The target is a HEAT repeat domain-containing protein from Bacteria candidate phyla.

Target sequence: MTPLPQLGRDEFVDVVVQVAERDPSIARILLEICGLDGAVRASALDLIGAHLRIHAPAGDVLDCVAALKHDEVARRIAERLGPA

Starting minibinder: NLLAGESESEQPFIEGIIVAFGLLEGVLTLRRMLARGPASDEELDKAFQNVIKRFEARNGKKLARQLRRYYRKDKKQIHKEARDIVKLYRARQ

A model of the two together, with the target as the first chain:
Amino acid sequence: MTPLPQLGRDEFVDVVVQVAERDPSIARILLEICGLDGAVRASALDLIGAHLRIHAPAGDVLDCVAALKHDEVARRIAERLGPA
Amino acid sequence: NLLAGESESEQPFIEGIIVAFGLLEGVLTLRRMLARGPASDEELDKAFQNVIKRFEARNGKKLARQLRRYYRKDKKQIHKEARDIVKLYRARQ
Repeated sequence: MTPLPQLGRDEFVDVVVQVAERDPSIARILLEICGLDGAVRASALDLIGAHLRIHAPAGDVLDCVAALKHDEVARRIAERLGPA
Repeated sequence: NLLAGESESEQPFIEGIIVAFGLLEGVLTLRRMLARGPASDEELDKAFQNVIKRFEARNGKKLARQLRRYYRKDKKQIHKEARDIVKLYRARQ
């Protein structure tokens, strides 16, 4: 998977929604994180990313988690998972 | 699956994402607990173990073992990070 700024955002939203559809607890937490103030959300995700970087070898997982720091990505995820 | 290279590379990626969000769920659960009042490391540990049990019921033993491994390796740091997130949240109110 080669991340590109424009294409990576849409691809990351699709992956995250796919995961959330498998686990309602994860969907709920994604709605919570995506509804947080942007600075708080970014700091929480930076801390989680640091843990993943130390223990997980998958760089594309880190890119996906990091994409949640973008307000546009968070807004689109909340739209896809929230009430219609 | 050696015969499905693209599927094979996507499966570890999807599983990694599921585990990453399980970790996030645990950290945010500890944050909510700490926001309501002080909690010991033992109480935080019990709460995170309950998150792992629920995660296992939904995602299976393979992924839960991975989440448990991450948590066990970094328990002290995870507790510290949950406390730091609560501080950040309060500072921004």

Nothing here is measured in a lab; structures and binding outcomes alike are computed predictions.

## Trial 1: Y89Q

Does the binder change Y89Q damage binding to the target?

Prediction: It doesn't; binding improves. In binder helix 3, Y89 only grazes target V40, whereas glutamine settles against it, perhaps because a slimmer, flexible side chain fits more easily. Y89Q is carried forward as the running best.

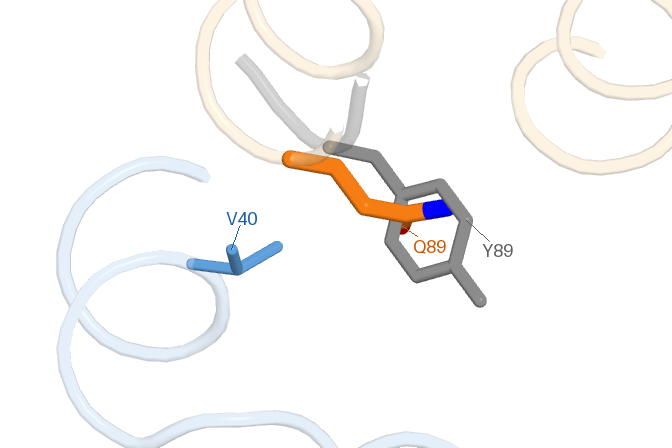
Y89Q beside target V40, with the old side chain gray, the new one orange and target residues blue. Here and below, any dashes link polar atoms that lie close in one sampled model; the description keeps to bonds found in a majority of the models.

## Trial 2: F13K

Does F13K help, hurt, or make no difference?

Prediction: It hurts. F13, in binder helix 1, rests against target V15, D60, V61 and C64. Lysine keeps only D60, and binder I17 loses target V19 and V61. A nearby opposite charge apparently cannot make up for the ring's nonpolar contacts. F13 stays.

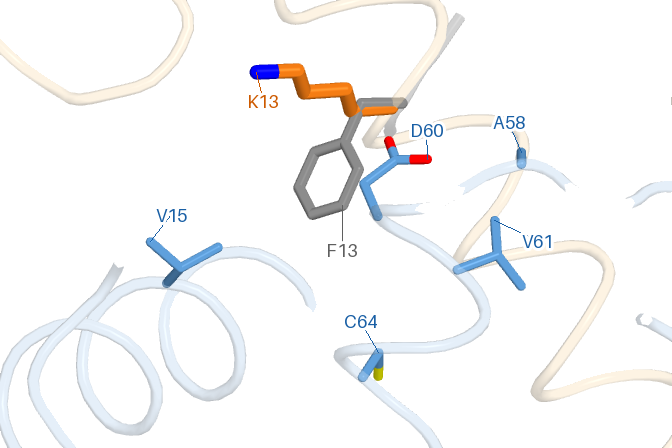
F13K with target V15, D60, V61 and C64.

## Trial 3: I85V

What is the effect of I85V on binding?

Prediction: Unfavourable; binding suffers. Shortening this helix 3 side chain trades target A44 for the more polar S43, probably a poorer partner for a hydrophobic group. Binder L24 picks up target L45, but the change is dropped.

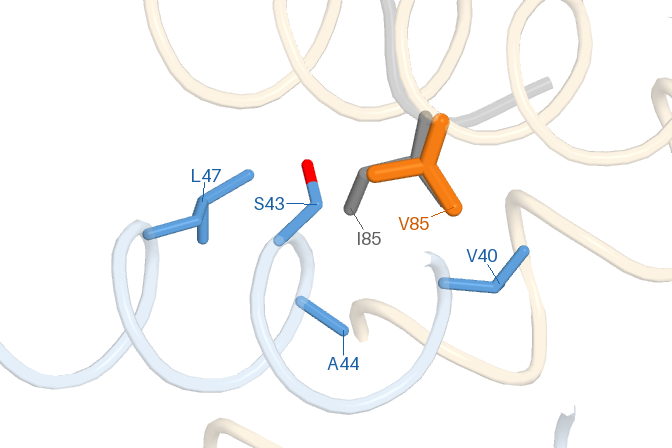
I85V with target V40, S43, A44 and L47.

## Trial 4: R58Q and D74L

With R58Q and D74L, how would the binder fare against the running best?

Prediction: Likely far worse. R58, in binder helix 2, forms a salt bridge with target D23 and a hydrogen bond with S25. D74, in helix 3, hydrogen-bonds to target H51 and H55. The variant cannot be placed reliably on the target. Losing these polar links is a plausible cause, but neither change is tested alone, and neither is kept.

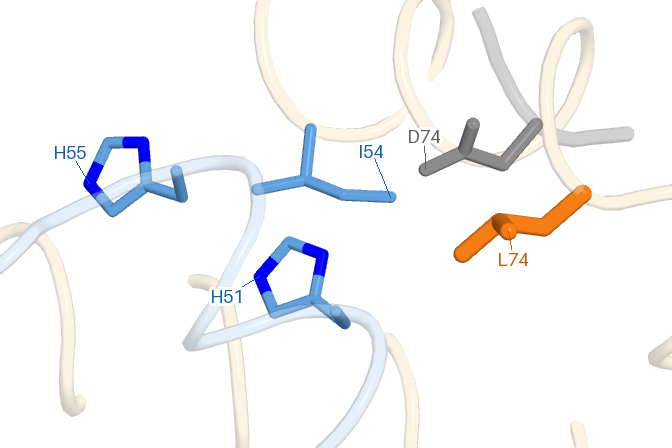
D74L with target H51, I54 and H55.

## Trial 5: F13L and A20G

Do F13L and A20G make the complex less stable?

Prediction: Yes, stability falls. Like lysine, leucine at binder position 13 retains only target D60, suggesting that hydrophobicity without the ring's reach is insufficient. Glycine removes the methyl group that binder A20 sets against target L52 and may loosen helix 1. Either change could be responsible, and both are discarded.

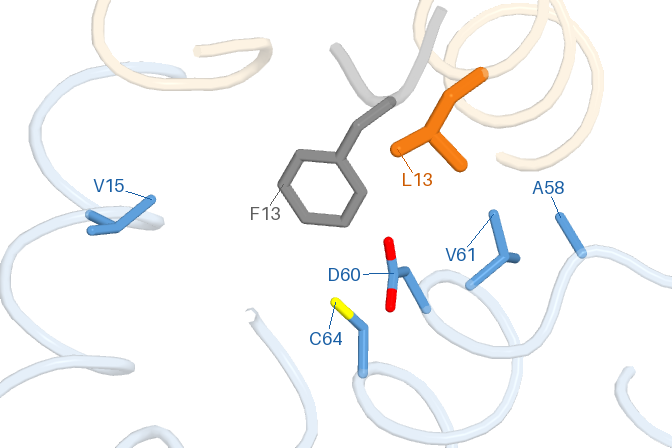
F13L with target V15, D60, V61 and C64.

## Trial 6: E25V and E81Y

Do E25V and E81Y damage binding?

Prediction: They do; binding suffers. In helix 1, valine still meets target I29 but gives up binder E25's salt bridge to target R28. In helix 3, tyrosine still meets target L47 but loses binder E81's hydrogen bond to target H51. Either polar loss may matter, and both glutamates stay.

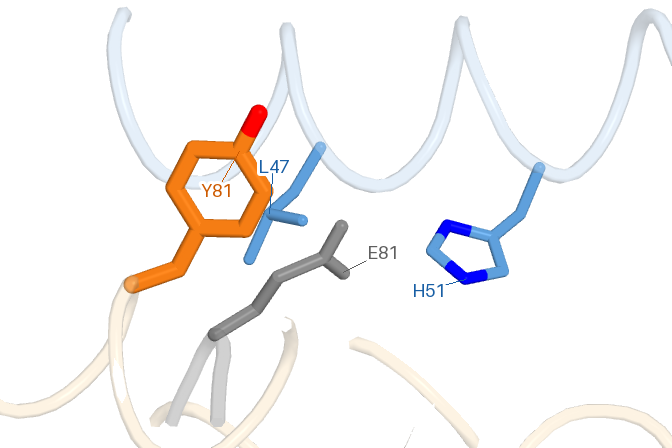
E81Y with target L47 and H51.

## Trial 7: L23P and Y70D

Are L23P and Y70D together helpful, harmful, or neutral?

Prediction: Very harmful. Binder L23 normally touches target I48, while Y70, in helix 3, lies against target L52 and H55. No dependable binding arrangement emerges for the variant. Proline may disrupt helix 1, and aspartate may sit poorly beside a leucine, but their effects cannot be separated. The running best stands.

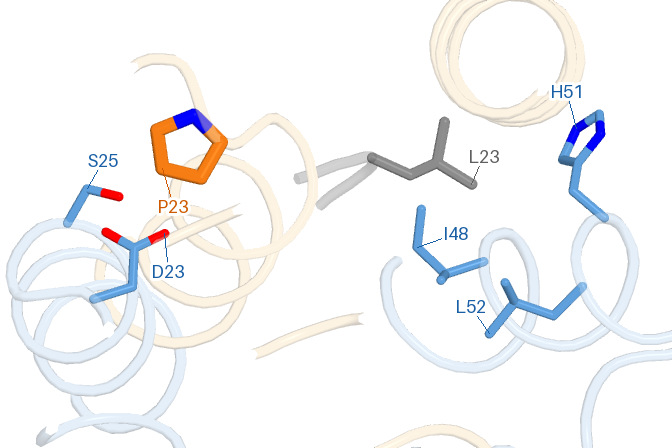
L23P near target I48, H51 and L52, with the variant overlaid on the earlier design's pose.

## Trial 8: R31A

How does R31A affect binding?

Prediction: Unfavourably; binding weakens. R31, in binder helix 1, forms a salt bridge with target E32, whereas alanine makes no lasting contact. The missing charge pair is the likely explanation, though binder I17 also loses target V19. R31 is retained.

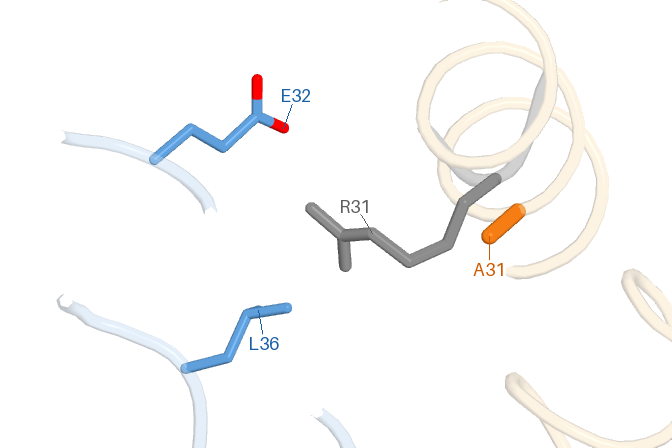
R31A with target E32 and L36.

## Trial 9: K73M and E81M

Were the binder to carry K73M and E81M, how would it compare?

Prediction: Likely worse than the running best. Both sit in helix 3, and position 73 touches target H55 either way. Binder M81 spreads across target L47, I48 and H51 but lacks the hydrogen bond to H51, while binder V27 loses target I48. As in trial 6, that bond may matter, though the paired change prevents a firm conclusion. Neither is kept.

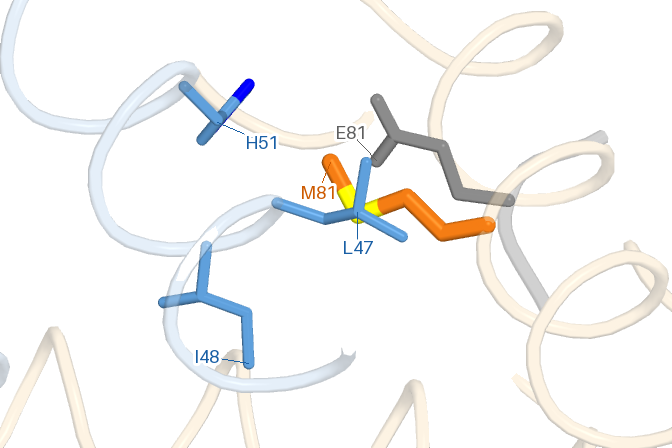
E81M with target L47, I48 and H51.

## Trial 10: L3G

Does L3G make the association less stable?

Prediction: No, stability is about the same. L3, in the binder's opening loop, touches target V15, and glycine gives that up. The contact seems dispensable, but with nothing gained, L3 stays.

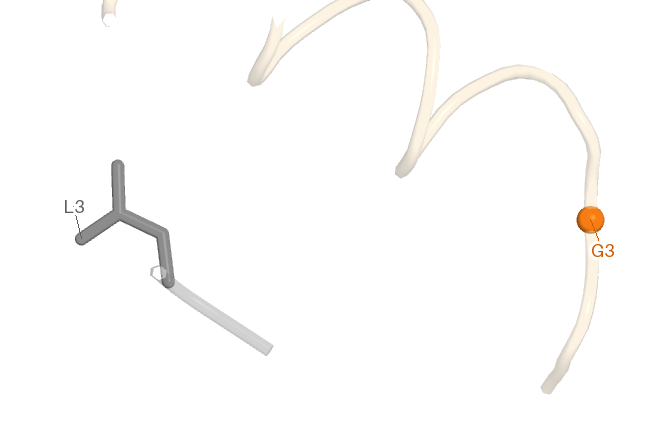
L3G with the old binder overlaid on the new pose and no target residue near enough to draw.

## Trial 11: E6F

Does E6F harm binding to the target?

Prediction: It doesn't; binding improves. E6, also in the opening loop, has no consistent partner on the target. Phenylalanine reaches target V19, plausibly covering nonpolar surface well enough to outweigh binder I17 losing that same residue. E6F joins the running best.

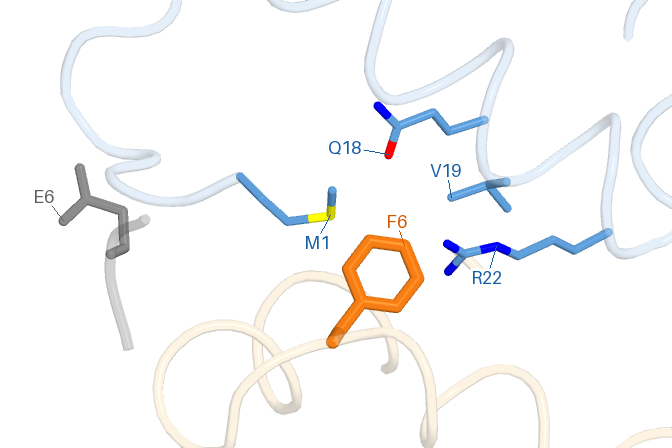
E6F near target Q18, V19 and R22, with the old binder overlaid on the new pose.

## Trial 12: I18R

Does I18R help, hurt, or leave binding alone?

Prediction: It is neutral. I18, in binder helix 1, just brushes target I26, while arginine forms a salt bridge with target D23. The cost of drawing those charges out of water may cancel the benefit. The change is not adopted.

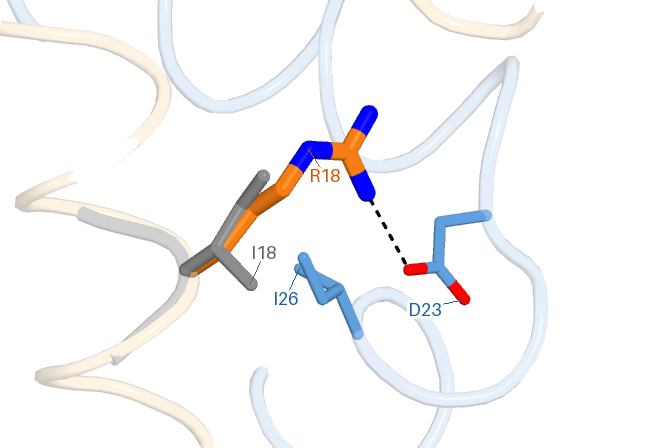
I18R with target D23 and I26.

## Trial 13: Y70I

What effect does Y70I have on binding?

Prediction: A favourable one; binding improves. Isoleucine in helix 3 keeps target H55 but releases L52, which binder L23 now contacts. The smaller side chain may let helix 1 fit more closely. Y70I is carried forward.

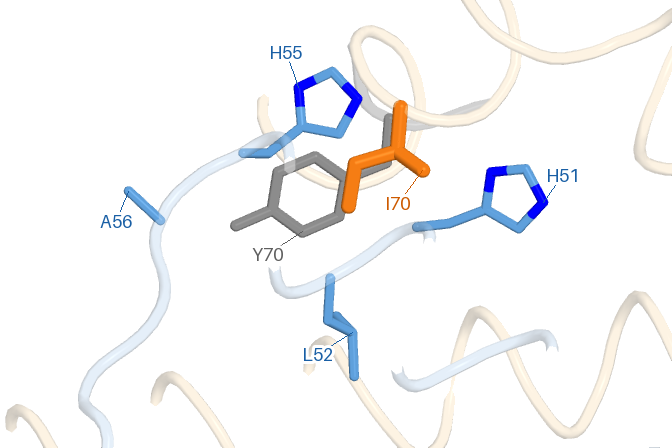
Y70I with target H51, L52, H55 and A56.

## Trial 14: L24Y and E25Y

How would a binder with L24Y and E25Y compare with the running best?

Prediction: Likely far worse. In helix 1, Y24 keeps leucine's contacts with target I29, I33 and I48, but Y25 only skims I29, where glutamate sat firmly. The binder shifts, and its I17, A20 and L28 lose their packing against target V61, L52 and E32, respectively. The added bulk probably crowds the interface, though neither ring can be singled out. Both are dropped.

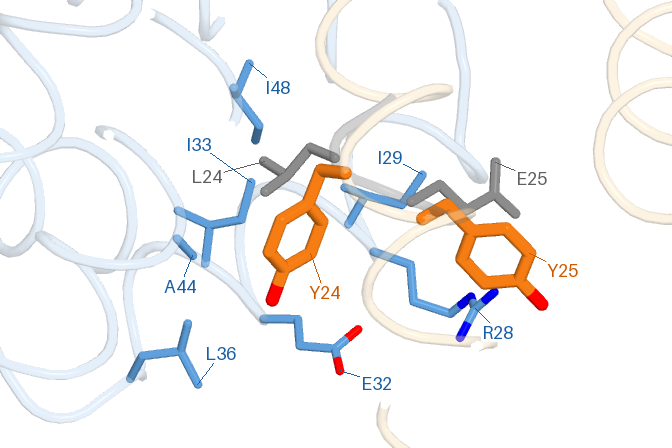
L24Y and E25Y with target R28, I29, I33 and I48.

## Trial 15: I17L and A82V

Do I17L and A82V destabilise the complex?

Prediction: No, it becomes more stable. In helix 1, L17 keeps target C64 but loses V61. In helix 3, V82 lightly brushes target L47, where alanine had no regular partner. Binder F13 also loses target C64, and binder F21 loses target I29. These contacts do not explain the gain, and the changes advance together.

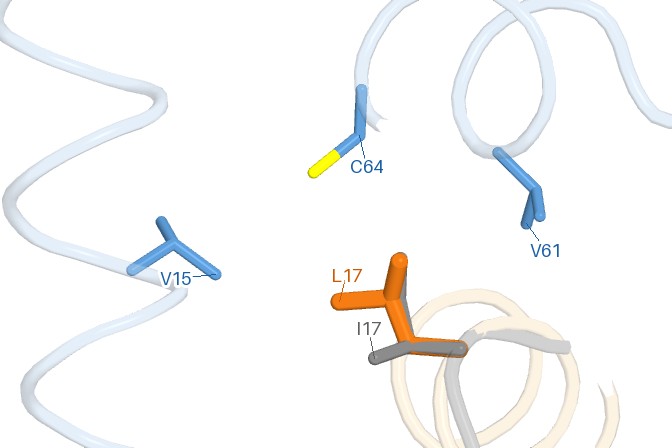
I17L with target V15, V61 and C64.

## Trial 16: Q89K

Does Q89K damage binding?

Prediction: It does; binding suffers. Lysine in helix 3 scarcely meets target V40, against which glutamine rests. Binder R31 also loses its salt bridge to target E32 and its contact with L36, and binder R92 stops packing against target D37. Since tyrosine also only grazes V40, a close fit there seems useful. Q89 stays.

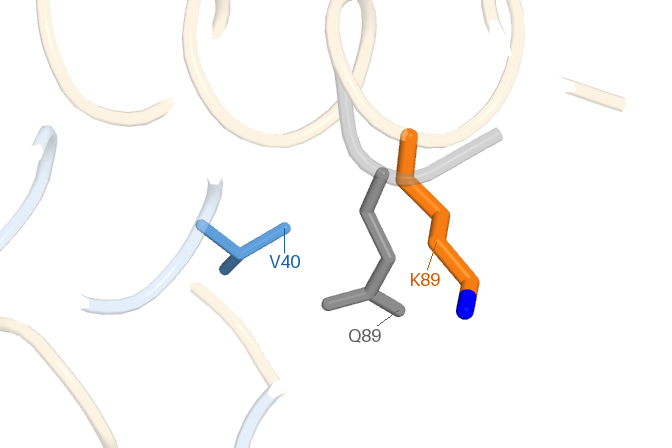
Q89K beside target V40.

## The overall best

The design from trial 15 carries E6F, I17L, Y70I, A82V and Y89Q. It is predicted to bind far better than the start, with a confidently modelled interface.

Final sequence: NLLAGFSESEQPFIEGLIVAFGLLEGVLTLRRMLARGPASDEELDKAFQNVIKRFEARNGKKLARQLRRIYRKDKKQIHKEVRDIVKLQRARQ

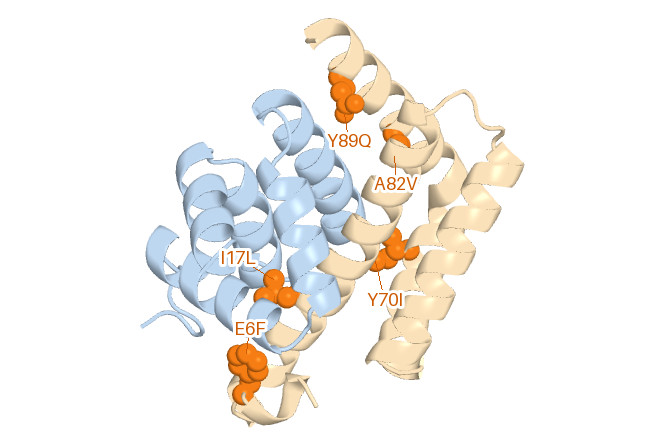
The final complex, with the target pale blue, the binder pale orange and side chains that differ from the start as orange spheres.

## What this target wants

The predictions favour a nonpolar face on binder helix 1. It offers an aromatic F13 to target V15 and V61, L17 to target C64, and F21 to target I26 and L30. Binder A20, L23, L24, V27 and L28 cover the target surface around I29, I33, I48 and L52. From the opening loop, an aromatic ring at binder position 6 covers target V19.

On helix 3, they favour isoleucine at 70 and 85 and glutamine at 89. They also favour keeping binder R31 paired with target E32. With less certainty, because the evidence comes from paired changes, they support binder E25, binder R58 near target S25, and the acidic binder residues D74 and E81 as hydrogen-bond partners for the target's histidines.

The modelled outcomes argue against removing the ring at binder position 13, shortening 85, or placing lysine at 89. Paired trials also suggest avoiding proline or glycine on the binding face of helix 1, aspartate at 70, and bulky rings at both 24 and 25.